Side-chain replacements in a minibinder against archease

The target is the protein archease from a Chloroflexota bacterium. The site combines a helical surface with neighboring strands and loops, and it presents aromatic side chains, acidic groups and stretches of exposed backbone. The binder is a 94-residue miniprotein. All structures and binding effects here, however reasonable they look, are computed rather than measured.

Target sequence: MNAEFEIMEHTADVGIIAYGDNLSELFANAAKGLFSLIAELDNIEEGMFRDMEVTAPDRESLLVTWLNELIYLFDTENIIFRKFDIVQLDEKHLKARSYGRKVNATKHEIKTGVKAATYHMLEIKKTNGYQARVVFDI

Starting binder sequence: NILKEILEGIPEEFIKDNANFITEEEPAPTGYYFDKKEGKFKLSSNGKEKEIEDSIIRIHLIAELKHLTFRYKDKPDSEAYKKAKELLAKAEAQ

The two are predicted to dock like this:
Amino acid sequence: MNAEFEIMEHTADVGIIAYGDNLSELFANAAKGLFSLIAELDNIEEGMFRDMEVTAPDRESLLVTWLNELIYLFDTENIIFRKFDIVQLDEKHLKARSYGRKVNATKHEIKTGVKAATYHMLEIKKTNGYQARVVFDI
Amino acid sequence: NILKEILEGIPEEFIKDNANFITEEEPAPTGYYFDKKEGKFKLSSNGKEKEIEDSIIRIHLIAELKHLTFRYKDKPDSEAYKKAKELLAKAEAQ
Repeated sequence: MNAEFEIMEHTADVGIIAYGDNLSELFANAAKGLFSLIAELDNIEEGMFRDMEVTAPDRESLLVTWLNELIYLFDTENIIFRKFDIVQLDEKHLKARSYGRKVNATKHEIKTGVKAATYHMLEIKKTNGYQARVVFDI
Repeated sequence: NILKEILEGIPEEFIKDNANFITEEEPAPTGYYFDKKEGKFKLSSNGKEKEIEDSIIRIHLIAELKHLTFRYKDKPDSEAYKKAKELLAKAEAQ
């Protein structure tokens, strides 16, 4: 069983390497990696959700756009997401239902503030499975 | 082009906050920008460039402006915040 993602911290910035057997798994695992940077996920309940739709020029930019929409929702609605059901995904469009819970400061551990997913060193590649590198602005 | 004007109007302090839009060409640019020589919007990432349609730029410009104005909402009297709100309204009206 392959890892879902890995954290990259050997540069001035923080990033992830996400993995998936297909692009939907890759996008879901990238989002899980993002939220693992934001908060401790072990005890986050999945009691609420948000339906999401994003559009971008290609699959690489779609990944960044997806992650940035999640950051926006965390910032504006204070929801820690931990499960991601990718309903539709092609090279330019994504629809998903993201599950999580509103931040509760007495229960939830917030780790790192993430300002944005960036286009710096952004890459999606397929070897045996899919892999994506995303660098975040902290 | 109104979208070009909106992009060029984004306050420098928002650009310093590492937005995914670039208003000037830089060595090895990354993100969305307007190429003055070709008169076109482009997306640059990982050494690659792609021409981007105005309808796509509008969508992403709105998203970035929403996020930037939220980030600075604690300083509602600042000229930067007021300008960002103005630019967001212009982008949404297109």

In the starting model, binder residues Asn20, Thr30, Tyr32, Leu43 and Ser45 gather around target Tyr119. Binder Lys50, Ile52 and Ile56 meet target Pro57, and the binder's third helix runs past target Tyr72, Asp75 and Thr76. Each round modifies the incumbent, the best design so far, and is judged against it.

Round 1 makes the replacement p.Lys50His in the binder's third strand, where lysine forms a salt bridge with target Asp58 and a hydrogen bond to the Pro57 backbone. The change is predicted to destabilize the complex. Histidine touches Asp58 and hydrogen-bonds to it, but the salt bridge and backbone bond are gone. A shorter, mostly neutral side chain probably cannot do both jobs. Lys50 stays.

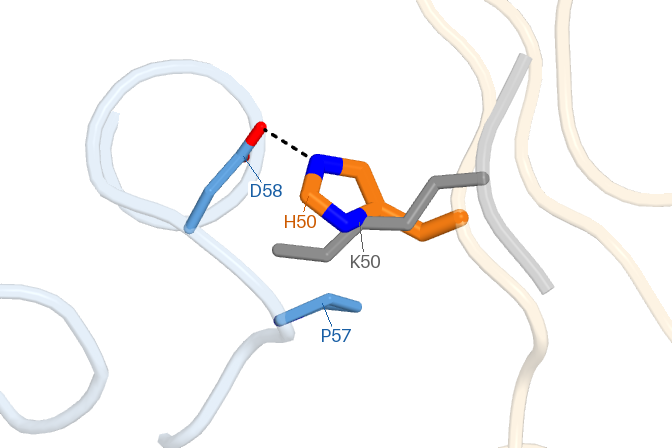
Binder p.Lys50His beside target Pro57 and Asp58, with the old side chain in gray, the new one in orange and target residues in blue. Only one of the repeated predictions is pictured each time, with dashes for its possible hydrogen bonds; the text counts only contacts that most of the models share.

Round 2 tries p.Pro29Lys, at a binder loop position with no consistent target contact. With lysine in place, the modelled binder appears to underperform the incumbent by a wide margin. No reliable binding arrangement emerges, so contacts cannot explain the loss; the loop may change shape. The replacement is dropped.

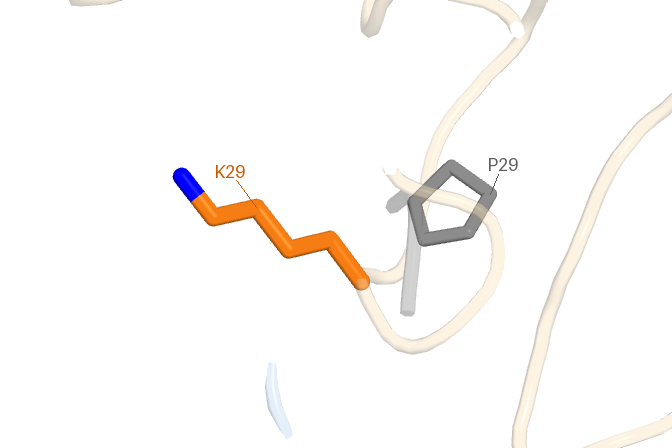
Binder p.Pro29Lys, with the variant laid onto the earlier design's pose and no target residue near enough to draw.

Round 3 combines p.Leu43Ala + p.Ser45Pro in the binder's second strand. Both original residues lie against target Tyr119, and the serine also hydrogen-bonds to its backbone. Computationally, this binder binds far less favorably than the incumbent, and it cannot be placed on the target with confidence. Alanine removes nonpolar surface and proline may disrupt the strand, but their effects cannot be separated. Neither is kept.

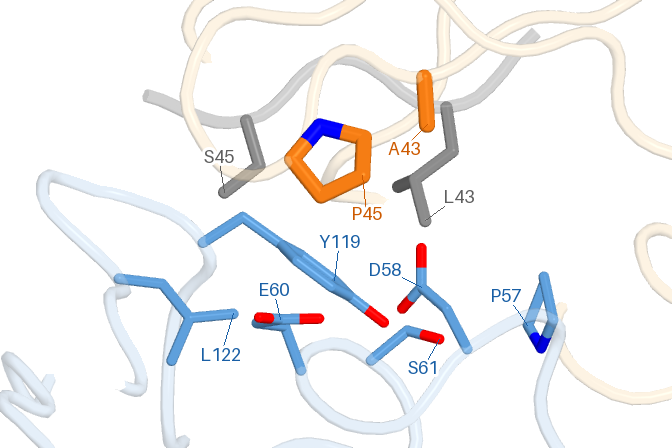
Binder p.Leu43Ala + p.Ser45Pro laid onto the earlier design's pose, with target Pro57, Asp58, Glu60, Ser61, Tyr119 and Leu122.

Round 4 tests p.Ser45Ile, replacing the same serine that touches target Tyr119 and bonds to its backbone. This variant is expected to bind more strongly than the incumbent. Isoleucine gives up the hydrogen bond but rests against both Tyr119 and Leu122 of the target, while binder Leu43 reaches target Pro57. A branched, nonpolar side chain suits a strand, and the added burial probably outweighs the lost bond. The variant becomes the incumbent.

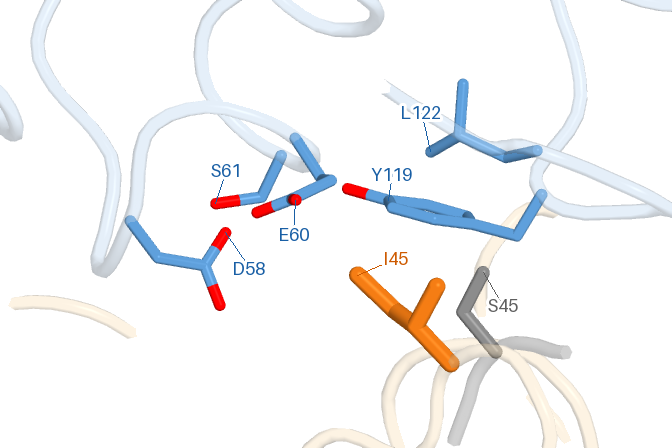
Binder p.Ser45Ile with target Asp58, Glu60, Ser61, Tyr119 and Leu122.

Round 5 makes p.His67Arg in the binder's third helix, where the incumbent's histidine leans on target Tyr72. Predicted binding after the replacement is stronger. Arginine lies along target Asn68 and hydrogen-bonds to the backbone of target Lys115. Its reach and hydrogen-bond donors plausibly make up for losses elsewhere, including the salt bridge from binder Asp17 to that lysine. Arg67 is carried forward with Ile45.

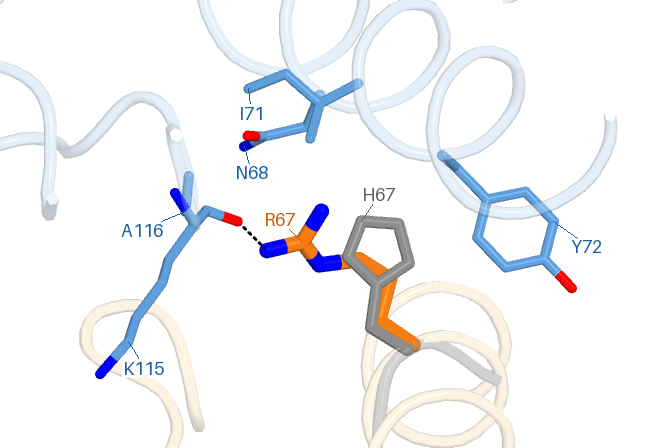
Binder p.His67Arg with target Asn68, Ile71, Tyr72, Lys115 and Ala116.

Round 6 pairs p.Lys36Glu + p.Lys90Leu, in a binder loop and the fourth helix. Neither lysine has a lasting contact with the target. The pair is predicted to destabilize the complex greatly. The new residues also stay off the target, and the contact shifts elsewhere do not clearly explain the result. Making the binder more negative may be unhelpful near an acidic site. Both lysines stay.

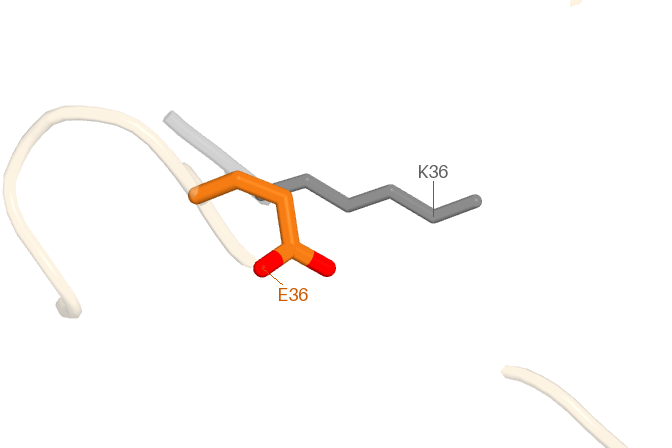
Binder p.Lys36Glu, with no target residue near enough to draw.

Round 7 combines p.Pro29Lys + p.Thr30Gly. In this binder loop, proline has no regular target partner and threonine touches target Tyr119. With both replacements in place, the modelled binder appears to outbind the incumbent. Lys29 now lies against target His120, their backbones joined by a hydrogen bond, while Gly30 only grazes Tyr119. Binder Asn46 also engages target Met121 and the Leu122 backbone. Since p.Pro29Lys alone fares badly in the starting design, glycine may let the loop settle against the target, although the intervening replacements could matter too. Both changes join the incumbent.

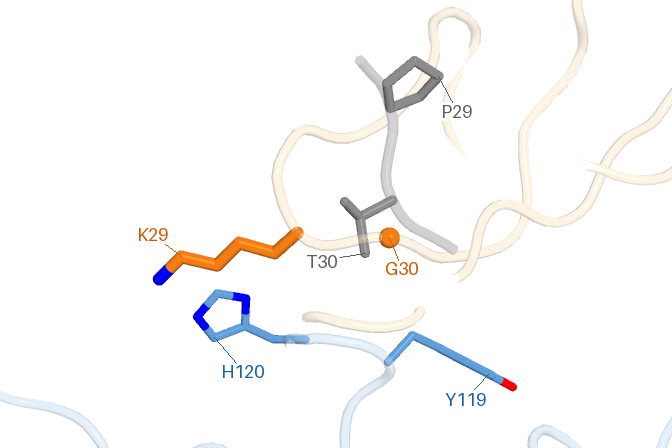
Binder p.Pro29Lys + p.Thr30Gly with target Tyr119 and His120, the old binder laid onto the new pose.

Round 8 tries p.Ile52Met, at a binder loop residue that sits against target Pro57. The variant is expected to bind far more weakly than the incumbent. Methionine still touches Pro57, but binder Lys50 loses its hydrogen bond to that residue's backbone. The stiffer, branched isoleucine may hold this corner in register better than a flexible chain does. Ile52 stays.

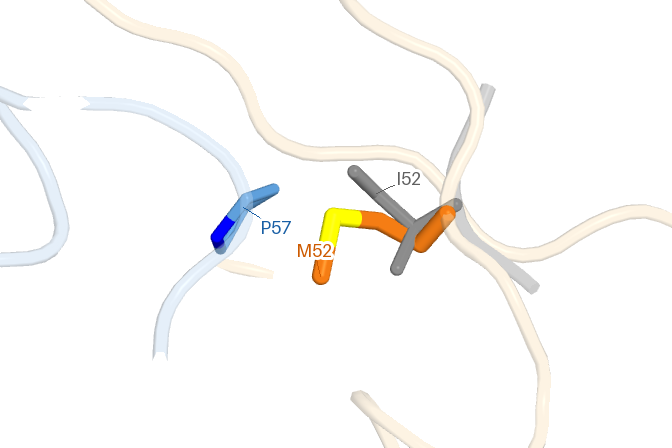
Binder p.Ile52Met with target Pro57.

Round 9 makes p.His60Asn in the binder's third helix, where histidine now just brushes target Tyr119. Computed binding afterward is much weaker. Asparagine gains a hydrogen bond to target Thr65, yet binder Lys29 loses hold of target His120 and binder Asn46 leaves target Met121. The smaller residue may shift how the whole binder sits, at a cost the new bond cannot repay. His60 is retained.

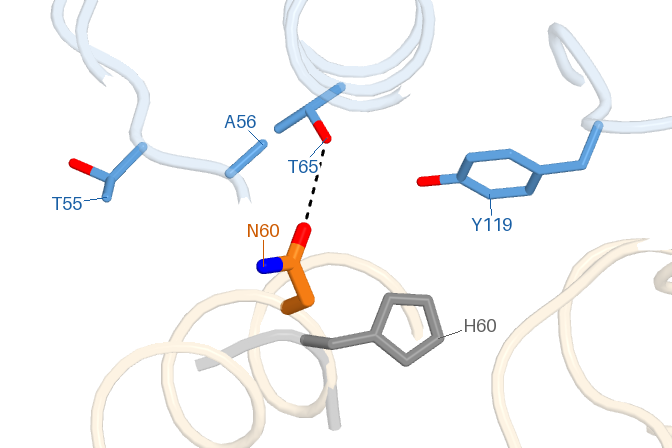
Binder p.His60Asn with target Thr55, Ala56, Thr65 and Tyr119.

Round 10 tests p.Ser44Leu + p.Asn46Met. Binder Ser44 has only glancing contact with target Tyr119, while Asn46 touches target Met121 and hydrogen-bonds to the Leu122 backbone. The predicted outcome is a less stable complex. Leu44 finds no steady partner, and Met46 keeps the Met121 contact without the hydrogen bond. Loss of the amide is a plausible cause, though the leucine may contribute. The pair is set aside.

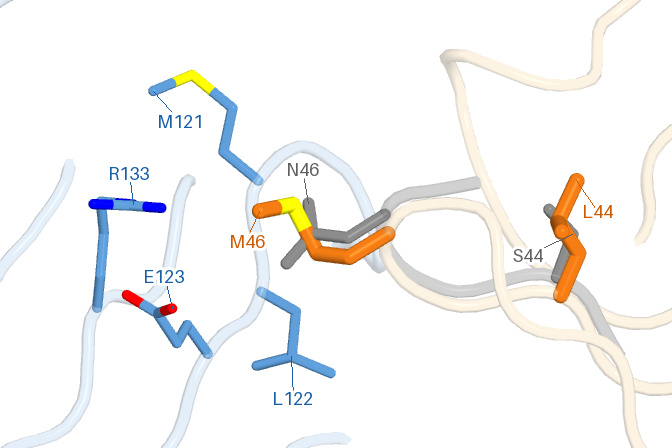
Binder p.Ser44Leu + p.Asn46Met with target Met121, Leu122, Glu123 and Arg133.

Round 11 tries p.Lys29Asn, where the binder's lysine touches target His120 and pairs with its backbone. With asparagine in place, the binder appears to match the incumbent in predicted binding. Both interactions persist, and an extra hydrogen bond to His120 brings no evident benefit. This suggests that the main chain does most of the work here. The incumbent keeps Lys29.

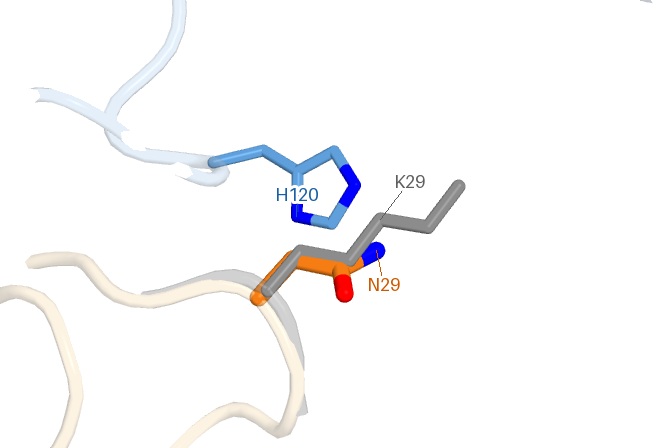
Binder p.Lys29Asn with target His120.

Round 12 makes p.Asn20Leu in a binder loop. The asparagine hydrogen-bonds to the backbone of target Ala117 and lies against Tyr119. Computationally, the leucine variant binds less favorably than the incumbent. Leu20 makes no sustained target contact, and binder Arg67 loses its contacts with target Asn68. Exposed backbone probably calls for a polar partner, which leucine cannot be. Asn20 stays.

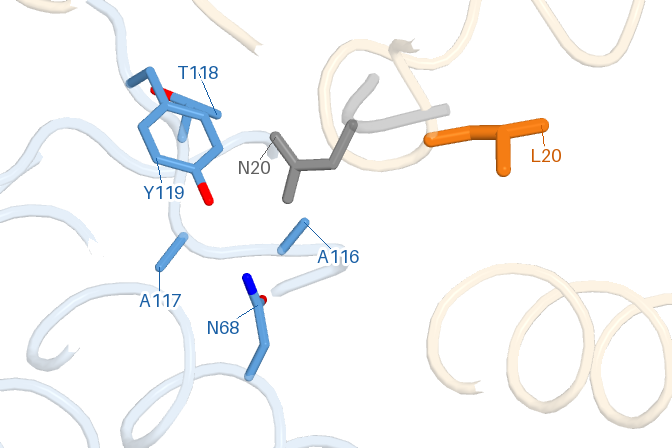
Binder p.Asn20Leu with target Asn68, Ala116, Ala117, Thr118 and Tyr119.

Round 13 tests p.Ala19Gly, removing a binder methyl group that touches target Asp137. The variant is predicted to bind more weakly than the incumbent. That contact disappears, along with the hydrogen bonds from binder Asn20 to target Ala117 and from binder Lys29 to target His120. Glycine likely loosens a loop that helps position other contacts. Ala19 is retained.

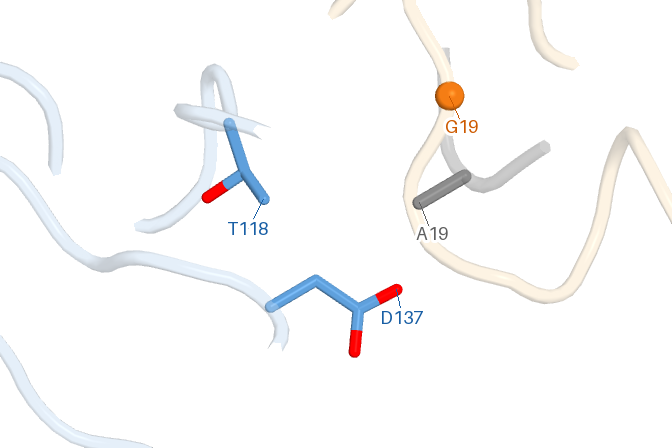
Binder p.Ala19Gly with target Thr118 and Asp137.

Round 14 pairs p.Leu61Ile + p.Phe70Val in the binder's third helix. Leu61 has no persistent target contact, whereas Phe70 rests on target Asp75 and Thr76. Modelled binding after these replacements is weaker. Ile61 remains off the target, and Val70 touches target Tyr72 and Thr76 but not Asp75. Valine may cover this surface less well than the broad ring, although an effect of Ile61 within the binder cannot be excluded. Neither is adopted.

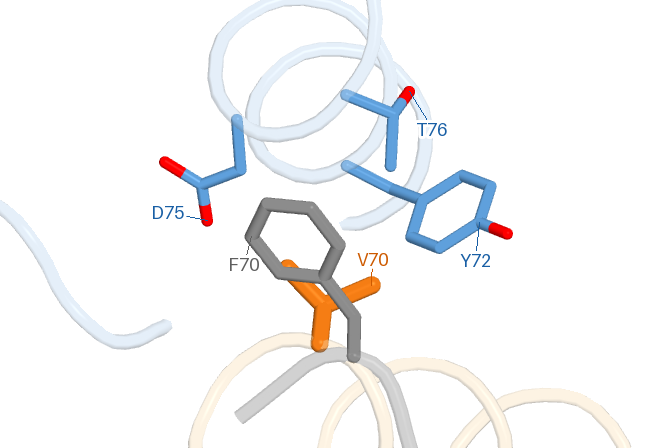
Binder p.Phe70Val with target Tyr72, Asp75 and Thr76.

Round 15 combines p.Asn20Leu + p.His60Lys. Binder Asn20 bonds to the target Ala117 backbone and touches Tyr119, which binder His60 only skims. The combination is predicted to destabilize the complex severely. Leu20 this time contacts target Asn68, Ala116 and Tyr119, still without the hydrogen bond, and Lys60 scarcely reaches Tyr119. The loss is larger than with p.Asn20Leu alone, suggesting that replacing His60 adds a penalty that its own contacts do not explain. The incumbent stands.

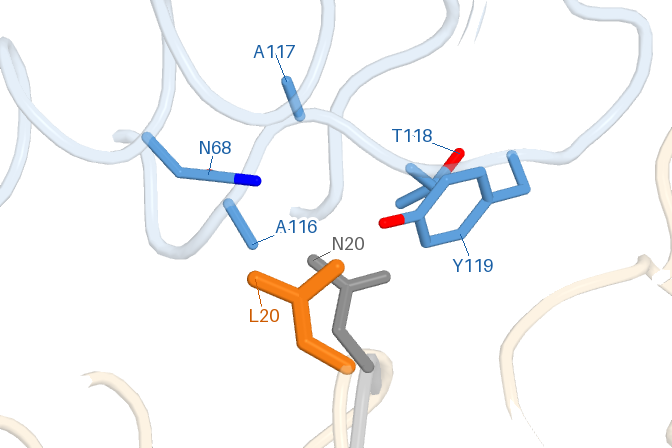
Binder p.Asn20Leu with target Asn68, Ala116, Ala117, Thr118 and Tyr119.

Round 16 tries p.Gly30Phe, where the binder's glycine lightly touches target Tyr119. With phenylalanine in place, the modelled binder appears to fall far short of the incumbent. The ring lies against target Tyr119 and His120, but binder Lys29 loses its contact and backbone bond with His120, and binder Asn46 parts from target Met121. Bulk here probably holds the loop away, consistent with the absence of that backbone bond in the earlier Thr30 designs. Gly30 stays.

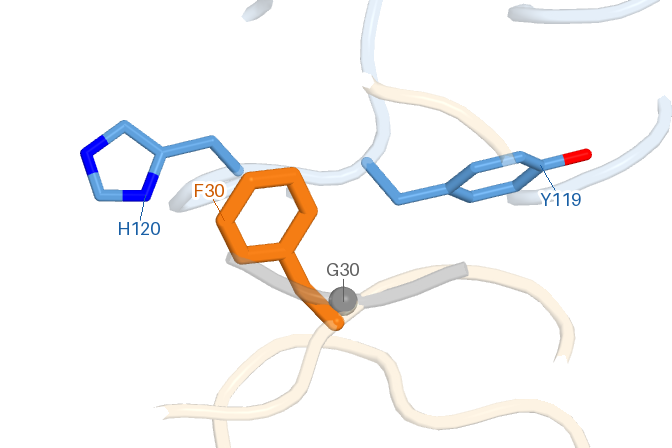
Binder p.Gly30Phe with target Tyr119 and His120.

Round 17 applies p.Lys36Glu + p.Lys90Leu to the present incumbent, in which both lysines still lack steady target contacts. Computationally, the variant binds unfavorably by comparison. Neither new residue engages the target. Binder His60 gains contacts with target Thr55, Ala56 and Thr65, while binder Asn20 loses its bond to target Ala117. Any effect seems indirect, perhaps through charge or the binder's fold, and the pair is dropped.

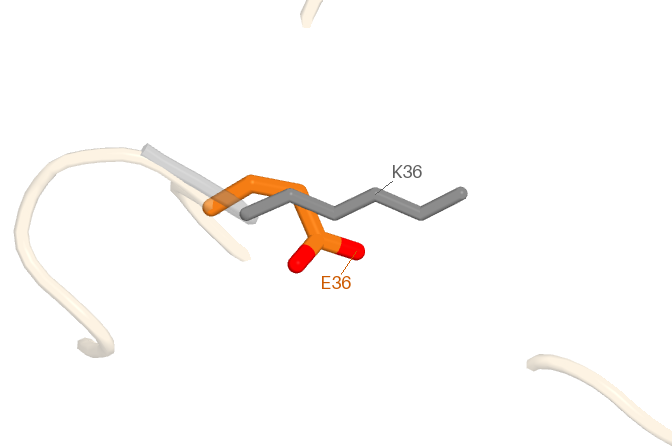
Binder p.Lys36Glu, with no target residue close enough to show.

Round 18 makes p.Lys29Ala, shortening the binder residue that touches target His120 and bonds to its backbone. The variant is expected to bind on par with the incumbent. Alanine preserves both interactions. With lysine, asparagine and alanine performing alike, backbone placement probably matters more here than side-chain identity. The incumbent is unchanged.

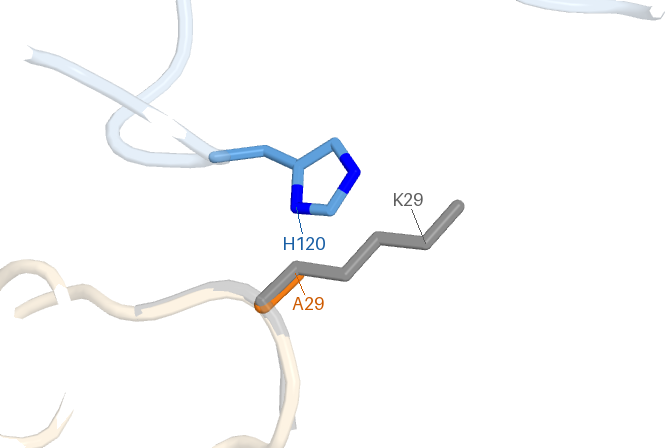
Binder p.Lys29Ala with target His120.

The best design overall is the one from round 7. It carries p.Pro29Lys + p.Thr30Gly + p.Ser45Ile + p.His67Arg, has a confidently modelled interface, and is predicted to bind far better than the starting design.

Final binder sequence: NILKEILEGIPEEFIKDNANFITEEEPAKGGYYFDKKEGKFKLSINGKEKEIEDSIIRIHLIAELKRLTFRYKDKPDSEAYKKAKELLAKAEAQ

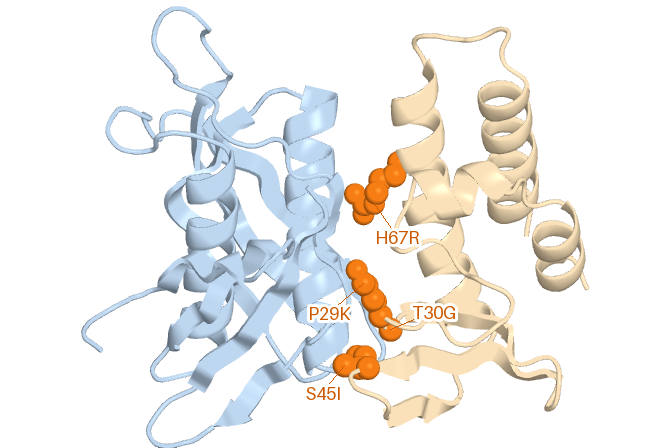
The whole final complex, with the target in pale blue, the binder in pale orange and the side chains that differ from the start as orange spheres.

The predictions favor a binder that surrounds target Tyr119 with aromatic and aliphatic side chains, here Tyr32, Leu43 and Ile45, the last also reaching target Leu122. Around that patch they favor partners for exposed target backbone: the binder's Asn20 for Ala117, its Asn46 for Leu122, and its main chain at position 29 for His120. Binder position 29 accepts varied side chains when glycine follows it, while position 19 does better with alanine than glycine.

Toward target Pro57 and Asp58, the models prefer a long, positive side chain at binder position 50 and a branched, nonpolar one at 52. Along the binder's third helix they prefer histidine at 60, arginine at 67 against target Asn68 and Tyr72, and probably an aromatic ring at 70. They disfavor bulk at binder position 30, leucine at 20, alanine at 43 together with proline at 45, and glutamate at 36 together with leucine at 90. Trading a hydrogen bond to target backbone for nonpolar contact is generally disfavored too, the exception being isoleucine at binder position 45, beside target Tyr119 and Leu122.